Student: How does a small helical binder grip a site where greasy side chains lie beside a strand's polar backbone, with charged residues around the rim? The target is an endonuclease from the Terrabacteria group, and the minibinder has 78 residues.

Target: MATVYLLHFARPISDAHTTQHYLGSTADLEKRLHQHQTGQSQARLPTVAHDLGIEMILARTWRGGHDLERRLKNRHEGKRLCPICNPRALARAGAQEK

Starting binder: SYSEIRSLSKRIIRALRSGDRAGAKRLLRELKEAAERHGSPLAKQIAKFARYVLRNADEPPFDVLIVWVESMLDQVEQ

Predicted structure:
Amino acid sequence: MATVYLLHFARPISDAHTTQHYLGSTADLEKRLHQHQTGQSQARLPTVAHDLGIEMILARTWRGGHDLERRLKNRHEGKRLCPICNPRALARAGAQEK
Amino acid sequence: SYSEIRSLSKRIIRALRSGDRAGAKRLLRELKEAAERHGSPLAKQIAKFARYVLRNADEPPFDVLIVWVESMLDQVEQ
Repeated sequence: MATVYLLHFARPISDAHTTQHYLGSTADLEKRLHQHQTGQSQARLPTVAHDLGIEMILARTWRGGHDLERRLKNRHEGKRLCPICNPRALARAGAQEK
Repeated sequence: SYSEIRSLSKRIIRALRSGDRAGAKRLLRELKEAAERHGSPLAKQIAKFARYVLRNADEPPFDVLIVWVESMLDQVEQ
């Protein structure tokens, strides 16, 4: 089963860009998280965060693949999806059950 | 194995839904320690998030924790 996941960066990548999130999808979350933790993911933003020593926190997952990832990216800024940054938008605890 | 992490996650959800904030905080500390012992890439992320929440518990509402714990429980039940 494919998983869509949201990483929250503990601080912004740079003063000029306030981006603090990364959405990705994977068939193997354990392997993908290891790749991110070791700077071997080949995804630009997580690699930059890793190289700068910026902590990346797994903040949320969804059941879904690339189509869900694309829809989430197209509809939302990452901070709106993040329970750390936007707790009121995510207070519906049962949303993933239905 | 994820059995301890799974059990603690379910207990945290129950505590949060019943409004037992102090109980949820104690269980979250236990979850962090269990995840640290486990050591898998996912468990490392569970420990990291738990540590972040424990340091910021007065600021982020614990309702936020339910969304995250449900996400992690879904991953460890597979």

Tutor: It has to cover nonpolar surface without stranding polar groups. The starting design, our first incumbent, mainly uses its third and fourth helices to meet target L33, the strand around I57 and L58, and the loop at P83 and I84. All structures and outcomes here are computed rather than measured, with each effect judged by comparing predicted interfaces.

Student: What does R17Y+D74F do to the binder?

Tutor: It ranks lower. In helix 4, D74 forms a salt bridge with target R63; phenylalanine touches target M1 and R63 but cannot pair charges. That may be the cost, although R17Y, away from the interface, could contribute.

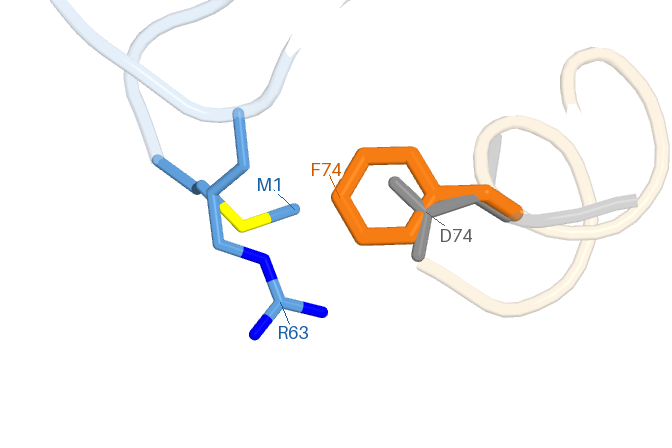
D74F beside target M1 and R63, with the old side chain gray, the new one orange and target residues blue. Throughout, dashed lines are the polar contacts of just the one model drawn; a bond that most other predictions lack is treated as absent in the text.

Student: And F49Y+Y52S, in helix 3?

Tutor: This variant ranks lower too. F49 lies against target I57, A59 and I84, and tyrosine drops the A59 contact. Serine gives up Y52's contact with target I84. Thinner nonpolar coverage is a plausible cause, but neither mutation is isolated.

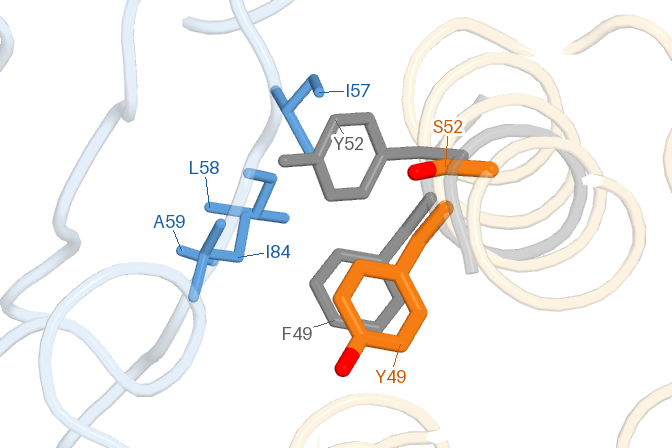
F49Y+Y52S with target I57, L58, A59 and I84.

Student: What about W68I alone?

Tutor: It ranks far lower. Tryptophan covers target A59 and hydrogen bonds to the backbone of target L58. Isoleucine does neither, touching target P83 instead, which suggests a looser hold on the strand.

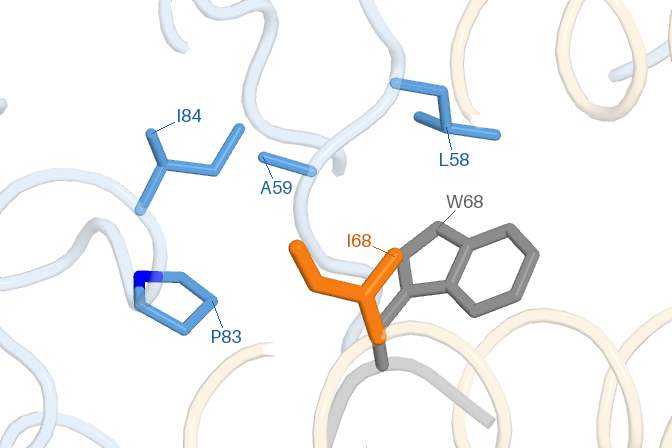
W68I with target L58, A59, P83 and I84.

Student: How does E70L+Q75E fare?

Tutor: Far lower than the incumbent. Q75 rests against target L29 and T61 and hydrogen bonds to the latter; glutamate only bonds to target T3. Binder S71 also loses its bonds to target T61. Position 70 makes no lasting contact either way, so I suspect the disrupted polar network, without clearing E70L.

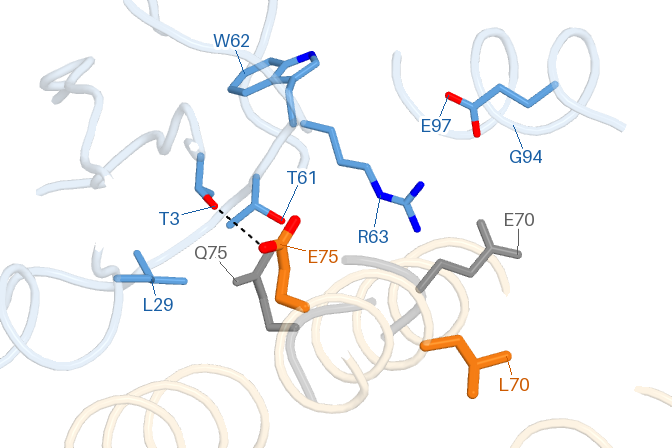
E70L+Q75E with target residues including T3, L29 and T61.

Student: Suppose we put in two tyrosines, W68Y+S71Y?

Tutor: The ranking falls a long way. W68 and S71 both hydrogen bond to the target strand's backbone. With both replaced, the binder cannot be placed reliably, so there are no new contacts to interpret.

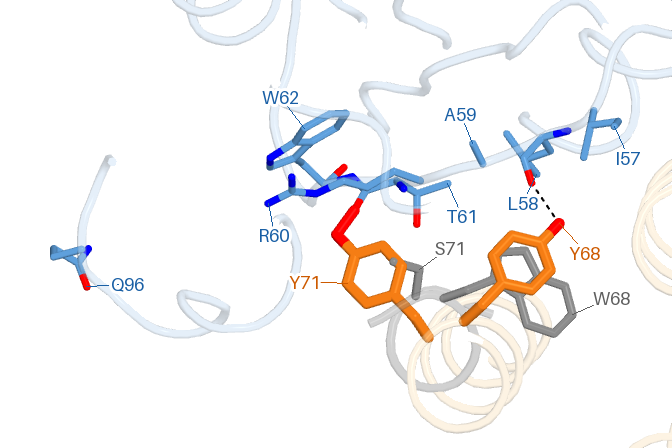
W68Y+S71Y along target I57 through W62.

Student: What happens with K48Y?

Tutor: It ranks lower. Lysine lies along target E55 and I57 and bonds to the backbone of target M56. Tyrosine retains only the E55 contact; perhaps its rigid ring fits this edge less well.

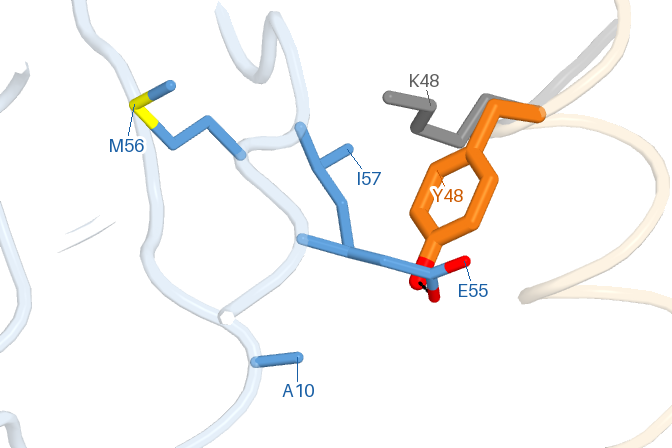
K48Y with target A10, E55, M56 and I57.

Student: And F49V?

Tutor: That ranks far lower. Valine only grazes target I57 and L58, where the ring reaches target A59 and I84 as well as I57. Binder W68 also slips off target A59. In this setting, valine seems too short to fill the space.

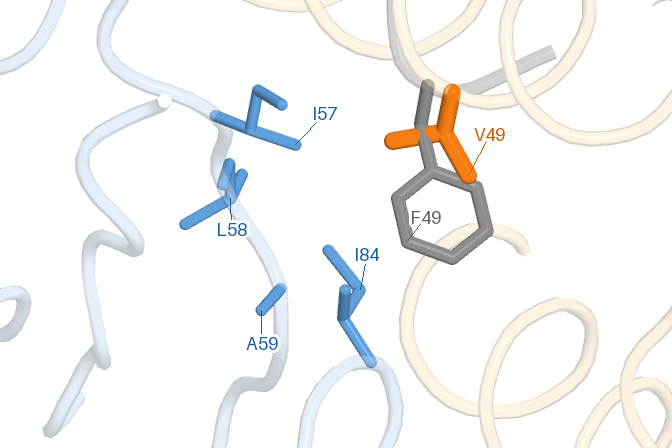
F49V with target I57, L58, A59 and I84.

Student: What comes of R51K+E70F?

Tutor: The rank is about unchanged, and the incumbent stays. Lysine loses R51's salt bridge with target E55, while F70 finds no steady partner. The bridge appears dispensable here, unless the mutations offset each other.

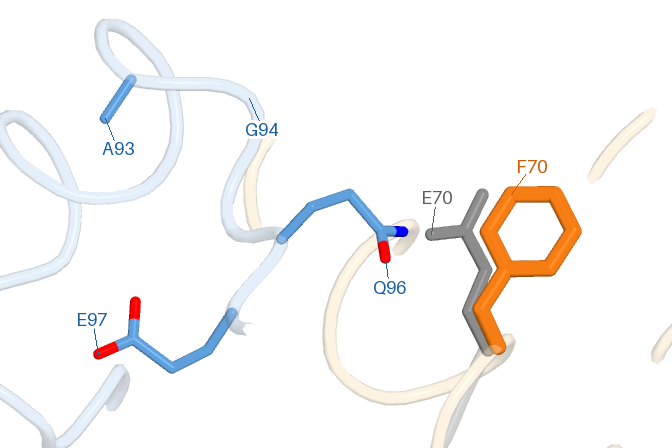
E70F with target A93, G94, Q96 and E97.

Student: And Y2L+P61I, in the binder's loops?

Tutor: Roughly a tie, so neither is kept. Y2's hydrogen bond to target E30 disappears, but binder S40 supplies one. Binder position 61 moves from target P87 to target P83 and I84. These may be even trades.

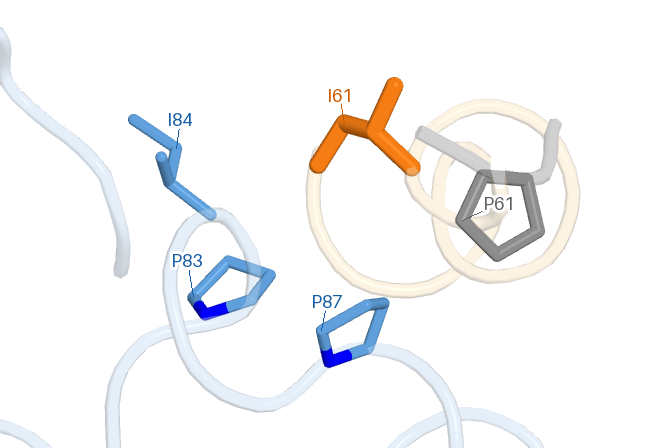
P61I with target P83, I84 and P87.

Student: Where does F49I land?

Tutor: Far lower than the incumbent. The ring spanning target I57, A59 and I84 is gone, and no trustworthy arrangement of the complex emerges. The starting interface may depend on that reach.

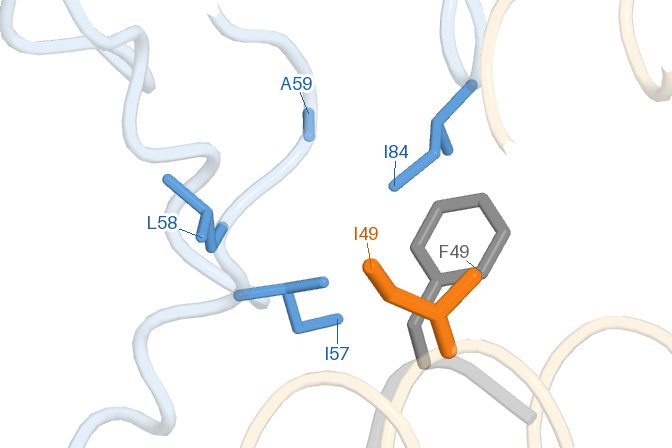
F49I with target I57, L58, A59 and I84.

Student: How about Y52H+W68F?

Tutor: It ranks about level and is not adopted. Histidine keeps the contact with target I84 and adds target I57. Phenylalanine still covers target A59 but cannot bond to the backbone of target L58, hinting that W68's packing matters more here than its hydrogen bond.

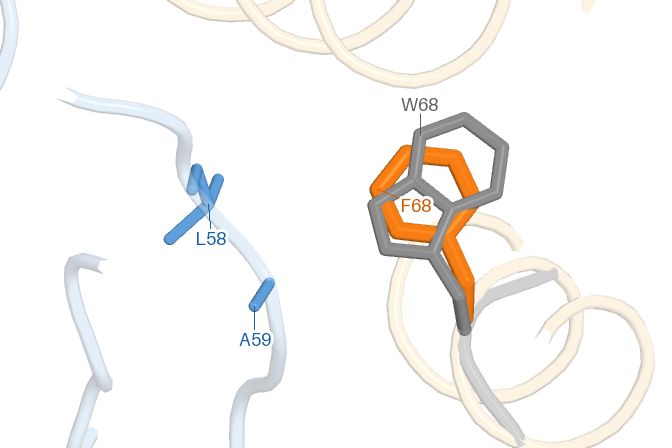
W68F with target L58 and A59.

Student: What does L42M do?

Tutor: It lowers the rank. Leucine touches target L33, and its backbone bonds to target E30. Methionine adds target L29 and L58, but that bond goes, as do contacts made by binder K48 and D74. The longer chain may disturb how the helix sits.

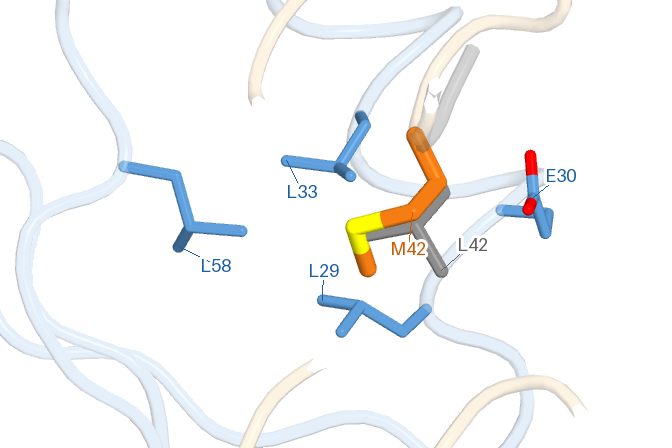
L42M with target L29, E30, L33 and L58.

Student: And E70Y by itself?

Tutor: It ranks lower, leaving the starting design as incumbent. Neither side chain contacts the target consistently, so the contacts don't explain this.

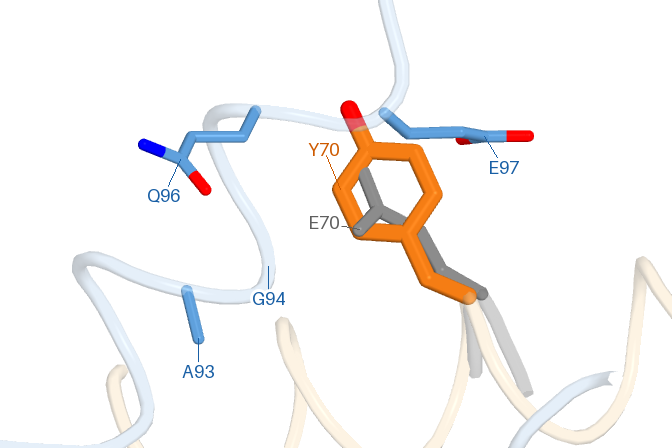
E70Y with target A93, G94, Q96 and E97.

Student: What about Q45M+W68R?

Tutor: This variant ranks higher and becomes the incumbent. Methionine gives up glutamine's bonds to the backbone of target M56 and L58, keeps its packing against target L33 and L58, and adds target Q37 and I57. Arginine leaves the strand to lie along target P83 and L90 and form a salt bridge with target E97, despite the nearby positive charge of target R60. Binder L65 now meets target P83 and I84, while F49 loses target I84. Broader packing and the new charge pair could both help; the credit cannot be divided.

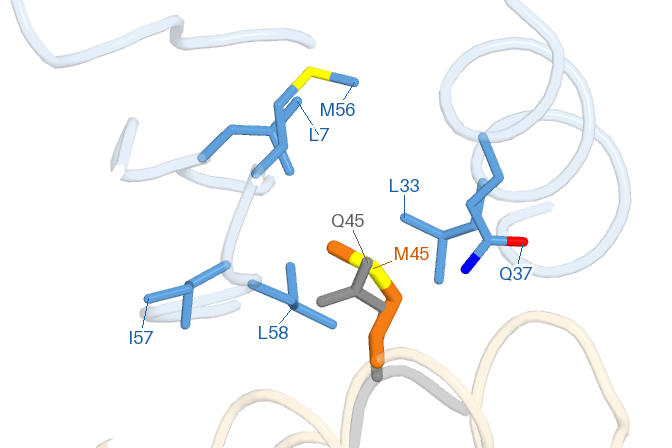
Q45M with target L7, L33, Q37, M56, I57 and L58.

Student: On that incumbent, how does L42I+R51D do?

Tutor: It ranks lower. Isoleucine touches target E30 and L33 but lacks L42's backbone bond to E30. Aspartate replaces the salt bridge to target E55 with two neighboring negative charges. Repulsion, the lost bond or both may be responsible.

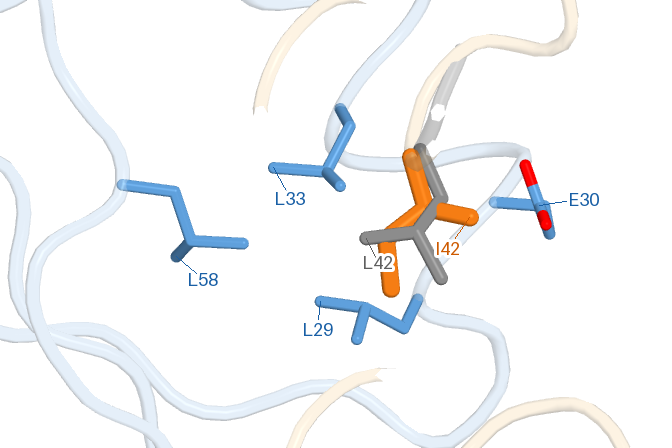
L42I with target L29, E30, L33 and L58.

Student: And K44Y+M45Q?

Tutor: That pair ranks far lower. Tyrosine settles against target Q37, which lysine only brushes, while position 45 loses target Q37 and I57. The binder shifts, and its P41 leaves target L33 and H34. This fits a useful role for methionine, though tyrosine could also cause the shift.

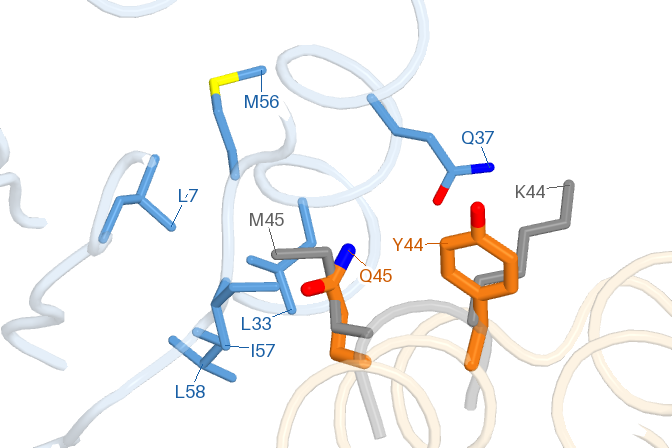
K44Y+M45Q with target residues including L33, Q37, I57 and L58.

Student: What is the result of K48L+Y52H?

Tutor: A higher rank, and both mutations carry forward. Leucine touches target E55 just as lysine does, and in this incumbent lysine already lacks its bond to target M56. Histidine keeps target I57 but loses target I84. With nothing gained, the contacts leave the improvement unexplained.

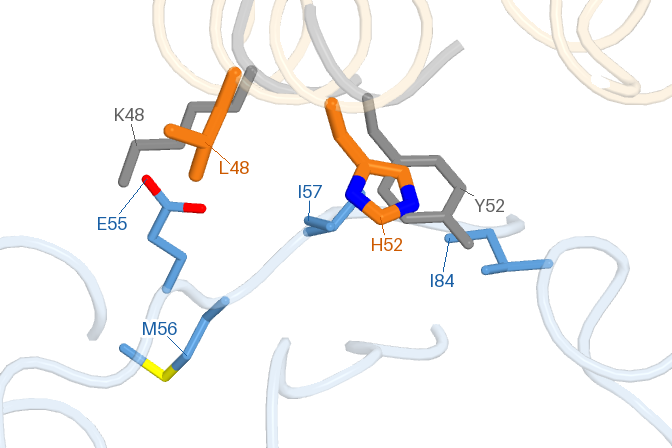
K48L+Y52H with target E55, M56, I57 and I84.

Student: What does F49I do in this background?

Tutor: It ranks far higher and takes over as incumbent. Here phenylalanine only skims target I57, and isoleucine lightly touches target I57 and L58. The larger changes are nearby: binder L65 trades target P83 for A59, and binder M72 gains target T61. With the ring's earlier contacts mostly gone, a smaller residue may let its neighbors settle. The same mutation ranks far lower in the starting design, so its effect depends on the surrounding sequence.

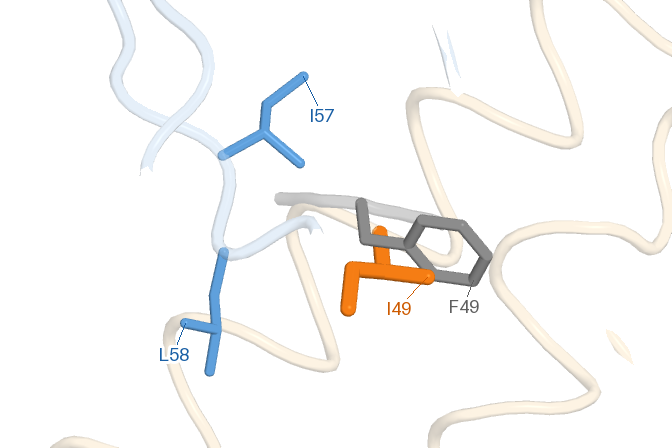
F49I with target I57 and L58.

Student: And L65Y?

Tutor: It ranks far lower. Leucine sits against target A59 and I84, whereas the tyrosine variant has no dependable placement. A larger ring with a hydroxyl may not fit there.

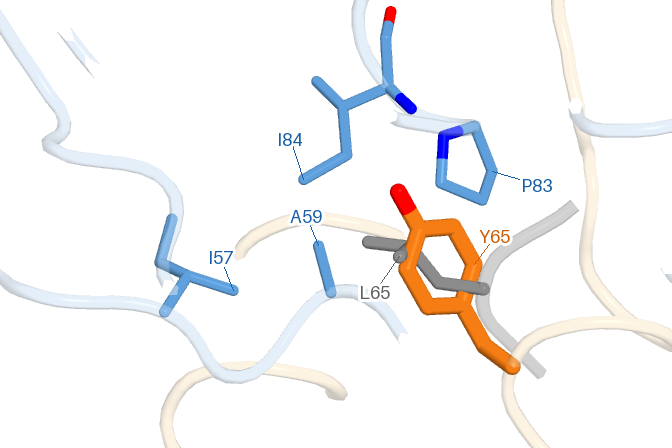
L65Y with target I57, A59, P83 and I84.

Student: Which design is best overall?

Tutor: The one carrying Q45M+K48L+F49I+Y52H+W68R. It ranks far higher than the start, and its interface is predicted with confidence.

Final binder: SYSEIRSLSKRIIRALRSGDRAGAKRLLRELKEAAERHGSPLAKMIALIARHVLRNADEPPFDVLIVRVESMLDQVEQ

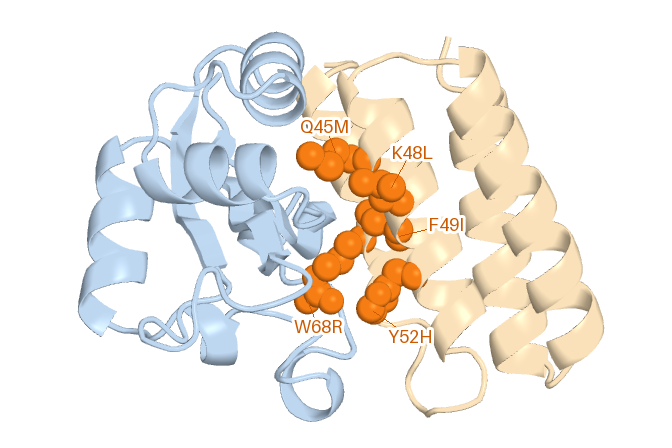
The final complex, with the target pale blue, the binder pale orange and side chains that differ from the start as orange spheres.

Student: So what does this target want from a binder?

Tutor: The predictions favor an aliphatic center with polar partners at its rim. Binder P41, L42 and M45 cover target L33, with backbone bonds from the first two to target Q37 and E30. Binder L65 covers target A59 and I84, and M72 lies along the target strand. At the rim, binder R68 pairs with target E97 and R51 with target E55, while L48 and H52 touch target E55 and I57. Binder D74 and Q75 hydrogen bond to target R63 and T3. Several of these residues arrive in pairs, so their individual worth is uncertain.

The predictions disfavor tyrosine at binder positions 48, 65 and 70, methionine at 42 and isoleucine at 68, and, less certainly, acids at 51 and 75. At binder position 49 they favor a nonpolar side chain matched to its neighbors: phenylalanine in the starting interface, isoleucine once the surrounding contacts have rearranged.